A glutamate on an exposed loop was the most distinctive residue of this site on the ABM domain-containing protein from Eggerthellaceae, a charged anchor beside a largely nonpolar stretch of helix and strand.

Target sequence: MIKVVANHVVLESRIDEFLEAGRQMIEASSNDVGNVHYTLNKNVQRGNEFAIIEMWESQEALAAHMESDHFKKYAPLMGSMLVEEPAIDVYEEV

Starting nanobody: DVQLQASGGGSVQAGGSLRLSCVASQNINRFFYMGWYRQVPGSQRERVALIIFTNATYAGSVEGRFTISRDNAKNSIYLQMNNLKPEDSAVYYCRALGIRDYWGQGTQVTVSS

Numbering runs sequentially along each chain rather than following an antibody scheme. That glutamate, the target's Glu85, initially met the binder's Tyr33, Tyr37, Arg47 and Leu50. All structures and outcomes here were computed, and none was measured. Each round was compared with the parent sequence, the best design up to that point.

## Round 1: I99G

As long as I99G was included, the binder was predicted to underperform the parent sequence. Ile99 in CDR3 had rested against the target's helical Gln59 and Leu62. Glycine probably sacrificed that packing and made the loop floppier. No reliable pose emerged, and the swap was dropped.

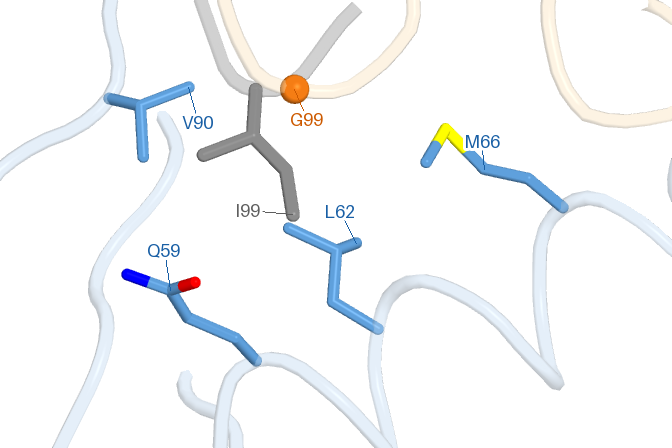
I99G laid onto the parent's pose near target Gln59 and Leu62, with the old side chain gray, the new residue orange and target residues blue. Throughout, dashed lines are the polar contacts of just the one model drawn; the text goes by what most predictions agree on, which may be fewer bonds.

## Round 2: L50S

With L50S, the binder's predicted hold loosened. Leu50 in CDR2 had lain against the target's Glu85, and small, polar serine presumably covered less of it. The complex became uncertain, and leucine stayed.

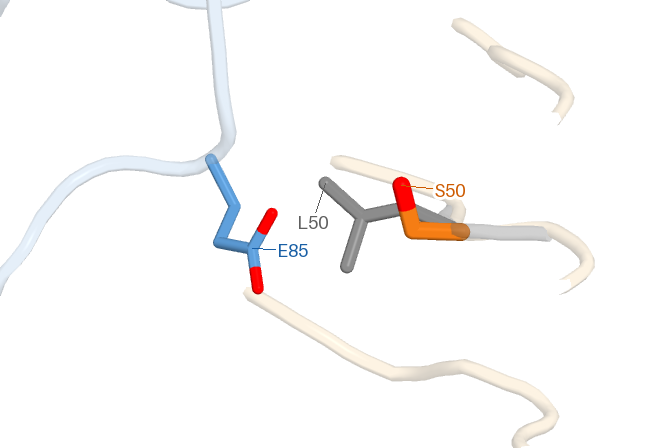
L50S laid onto the parent's pose beside target Glu85.

## Round 3: F32Y

In simulations of the complex, the F32Y variant was predicted to bind less favorably than the parent sequence. Phe32 in CDR1 had nestled against the target's Met66 and Ile88, nonpolar surroundings where an added hydroxyl may have been costly to bury. The variant found no convincing pose and was discarded.

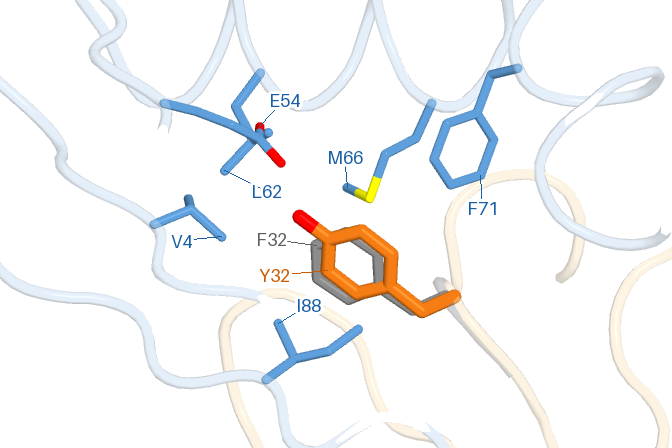
F32Y laid onto the parent's pose among target Val4, Leu62, Met66 and Ile88.

## Round 4: N55P

The computed verdict on N55P was an impaired binder. Asn55 in CDR2 had touched the target's Pro76 and Ser80. Proline restricts the backbone and may have distorted the turn, though no dependable pose was available to show it. The swap was not kept.

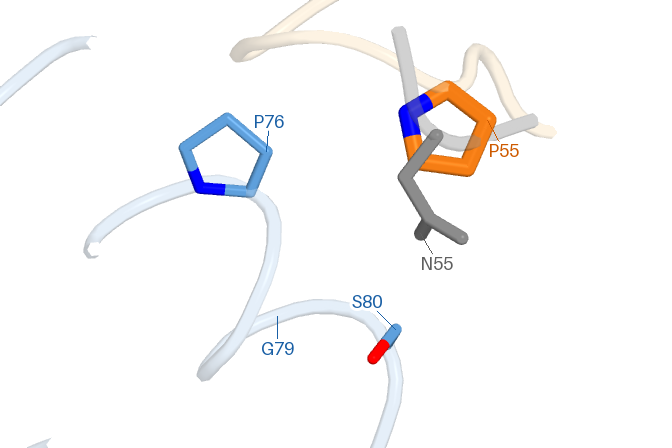
N55P near target Pro76, Gly79 and Ser80.

## Round 5: F53Q

For F53Q, predicted binding was up. Glutamine kept this CDR2 position's contacts with the target's Phe71, Lys72 and Pro76, so an aromatic ring appeared unnecessary. Elsewhere, binder Asn29 reached target Glu67 and binder Phe32 reached target Leu62, suggesting that the slimmer side chain let CDR1 settle closer. F53Q entered the parent sequence.

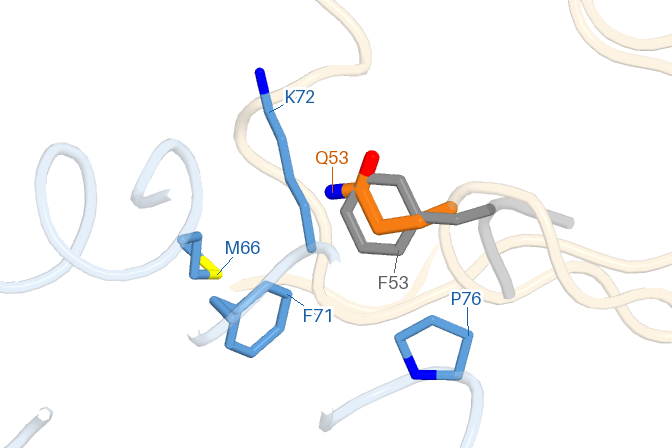
F53Q beside target Phe71, Lys72 and Pro76.

## Round 6: L97P

Introducing L97P sharply decreased predicted affinity. Leu97 in CDR3 had leaned on Ile88 in a target strand. Proline likely shortened that hydrophobic reach and strained the loop. The variant could not be placed with confidence, and leucine remained.

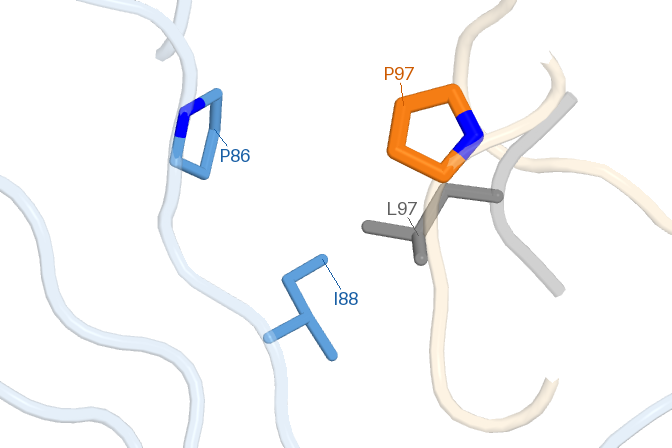
L97P laid onto the parent's pose near target Pro86 and Ile88.

## Round 7: T54D/I99L

Carrying T54D/I99L, the binder was expected to outbind the parent sequence by a wide margin. Thr54 in CDR2 had only grazed the target's Pro76, and aspartate made no lasting contact. Leu99, like the isoleucine before it, sat against the target's Gln59. These contacts did not explain the gain, and neither swap was tested alone. Both were carried forward.

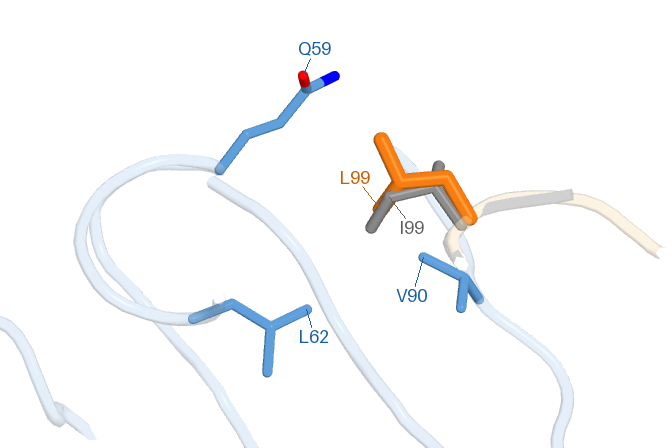
I99L near target Gln59, Leu62 and Val90.

## Round 8: N29K/G98M

With N29K/G98M, the modelled hold loosened greatly. Asn29 in CDR1 had contacted the target's Glu67, while Gly98 in CDR3 had brushed its Val90. Lysine might have complemented the glutamate, but no credible pose formed. Losing glycine's flexibility was one possible cause, although the swaps could not be separated. Both were dropped.

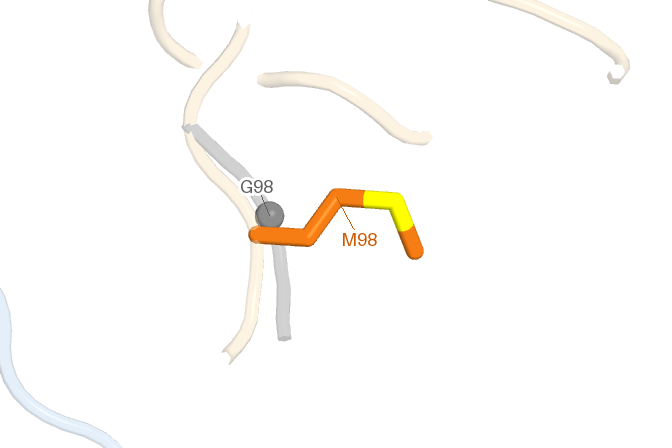
G98M laid onto the parent's pose, with no target residue close enough to be drawn.

## Round 9: Y33V

In complex with the target, the Y33V variant was computed to bind far less favorably than the parent sequence. Tyr33 in CDR1 had spanned the target's Glu85, Pro86 and Ile88 and hydrogen-bonded to the Pro86 backbone. Valine, short and lacking a hydroxyl, could probably do neither job. The pose became unreliable, and tyrosine stayed.

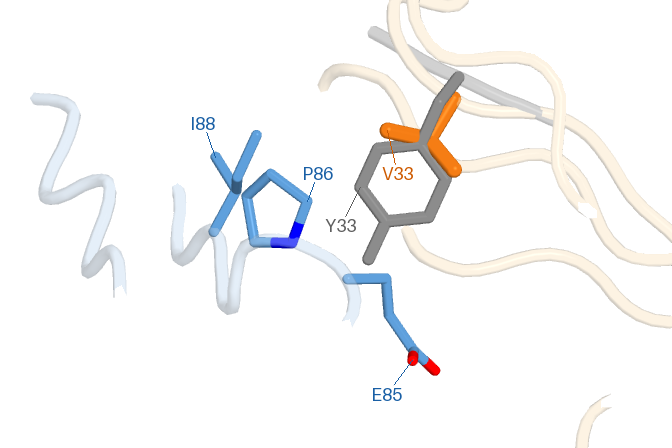
Y33V laid onto the parent's pose beside target Glu85, Pro86 and Ile88.

## Round 10: N55L

N55L was judged a severely impaired binder in the predictions. Binder Asn55 had by then rested on the target's Pro76 alone, and leucine yielded no trustworthy complex. Together with the proline result, this suggested that backbone shape mattered more here than nonpolar surface. The swap was rejected.

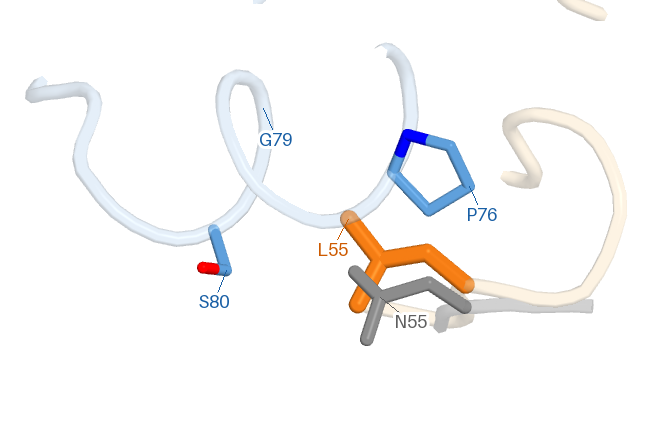
N55L near target Pro76, Gly79 and Ser80.

## Round 11: R95A

For R95A, computed binding was steeply down. Arg95 in CDR3 had formed a salt bridge with the target's Glu85 in the parent sequence. Alanine removed both charge and reach, probably leaving the carboxylate poorly compensated. No secure pose was found, and arginine was retained.

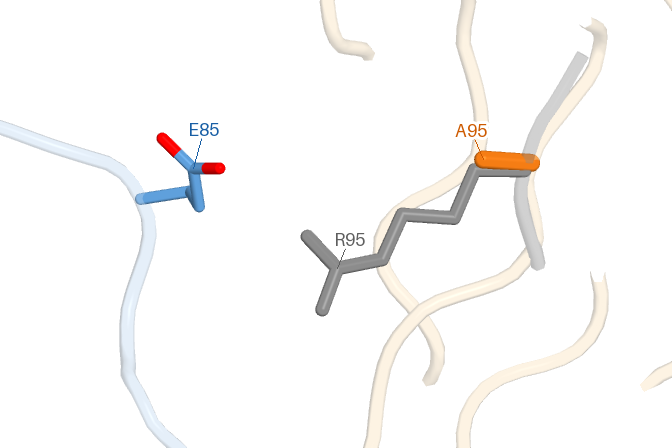
R95A laid onto the parent's pose opposite target Glu85.

## Round 12: R30T/G98N

Introducing R30T/G98N greatly decreased predicted affinity and left the pose unresolved. Arg30 in CDR1 had skimmed the target's Ala63 and Met66, and binder Gly98 its Val90. Such light contacts hardly explained the loss. Replacing Gly98 had again accompanied a setback, but again alongside another swap. Neither change was kept.

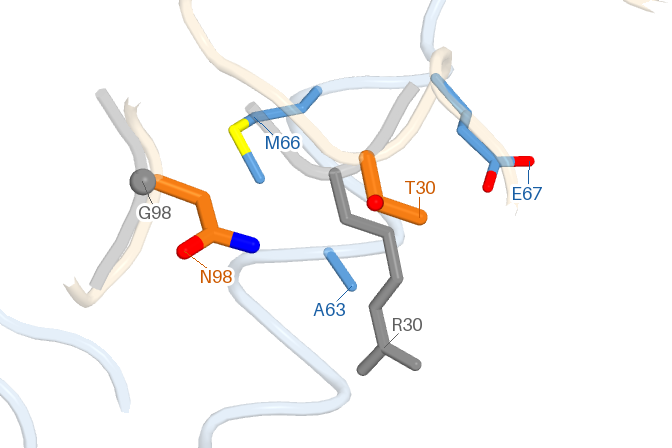
R30T/G98N, with target Ala63, Met66 and Glu67.

## Round 13: N55G

With N55G included, the binder was expected to far outbind the parent sequence. Glycine made only glancing contact with the target's Pro76, where asparagine had packed. However, binder Gln53 gained a hydrogen bond to the target's Met66 backbone and contact with its Phe71, while framework Tyr37 gained packing against target Glu85. Glycine probably allowed a CDR2 turn that seated the binder better, consistent with the proline and leucine results. N55G joined the parent sequence.

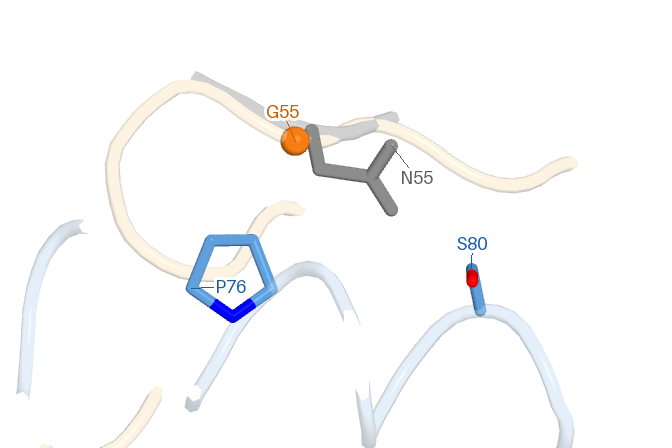
N55G near target Pro76 and Ser80.

## Round 14: I52L/G55D

With I52L/G55D, the predicted hold loosened drastically. Ile52 in CDR2 had fitted against the target's Ala75 and Pro76, with binder Gly55 at the edge of that proline. Altered branching or a stiffer turn could each have spoiled the fit. No clear pose resulted, and both swaps were discarded.

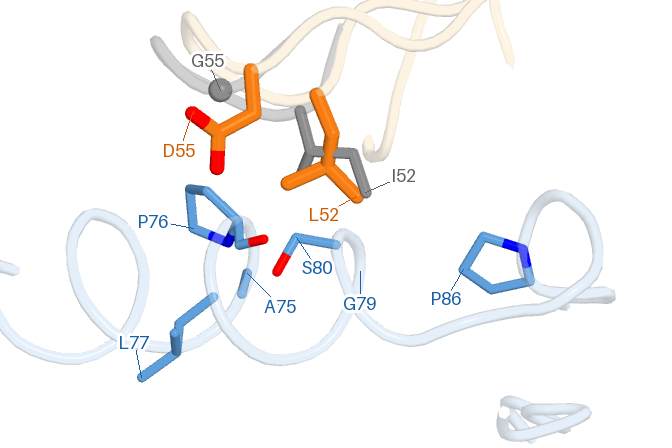
I52L/G55D near target Ala75, Pro76, Gly79 and Ser80.

## Round 15: L50K/Q53W

In simulations, the L50K/Q53W variant was predicted to bind much less favorably than the parent sequence and found no convincing placement. Binder Leu50 had flanked the target's Glu85, while binder Gln53 had hydrogen-bonded to the target's Met66 backbone and lain along its Phe71, Lys72 and Pro76. Lysine may have crowded the nearby arginines, or tryptophan may have been too bulky. Both were dropped.

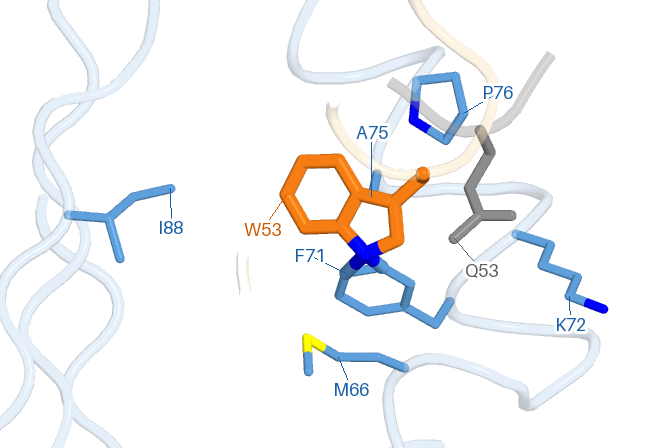
Q53W among target Met66, Phe71, Lys72 and Pro76.

## Round 16: Y33R

The modelled verdict on Y33R was a badly impaired binder, with no dependable pose. Arginine offered a charge to the target's Glu85 but removed the tyrosine that had covered its Pro86 and Ile88 and bonded to the Pro86 backbone. As with valine, losing that ring and hydroxyl was the likely problem. Tyrosine remained.

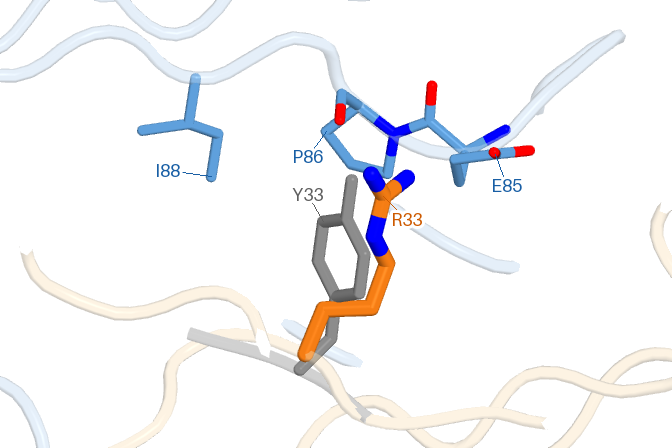
Y33R laid onto the parent's pose beside target Glu85, Pro86 and Ile88.

## What the predictions favored

The best design came from round 13 and carried F53Q/T54D/N55G/I99L. It was predicted to bind far better than the starting nanobody, with a confidently modelled interface.

Final sequence: DVQLQASGGGSVQAGGSLRLSCVASQNINRFFYMGWYRQVPGSQRERVALIIQDGATYAGSVEGRFTISRDNAKNSIYLQMNNLKPEDSAVYYCRALGLRDYWGQGTQVTVSS

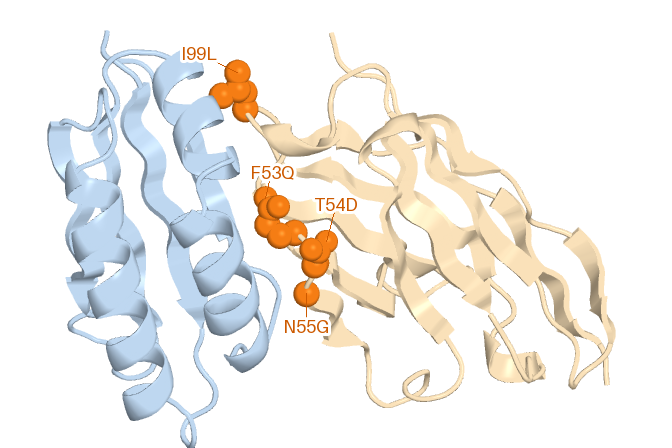
The whole final complex, with the target pale blue, the binder pale orange and side chains differing from the start as orange spheres.

The predictions favored surrounding the target's Glu85 with salt bridges from binder Arg47 and Arg95, a hydrogen bond from Tyr37, and packing from Leu50 and Tyr33, the latter also bonding to the target's Pro86 backbone. The nonpolar patch of target Val4, Leu62, Met66, Ile88 and Val90 suited the binder's Phe32, supported by Leu97. Along the helices, the models favored binder Ile52 against target Pro76, a slender, hydrogen-bonding glutamine at binder position 53, glycine at 55 and an aliphatic side chain at 99.

They disfavored a hydroxyl on the binder's Phe32, proline at 55 or 97, leucine at 55, shrinking Leu50 or residue 99, and replacing Tyr33 or Arg95. Keeping the binder's Gly98 and Ile52 also looked prudent, though that evidence came only from paired swaps.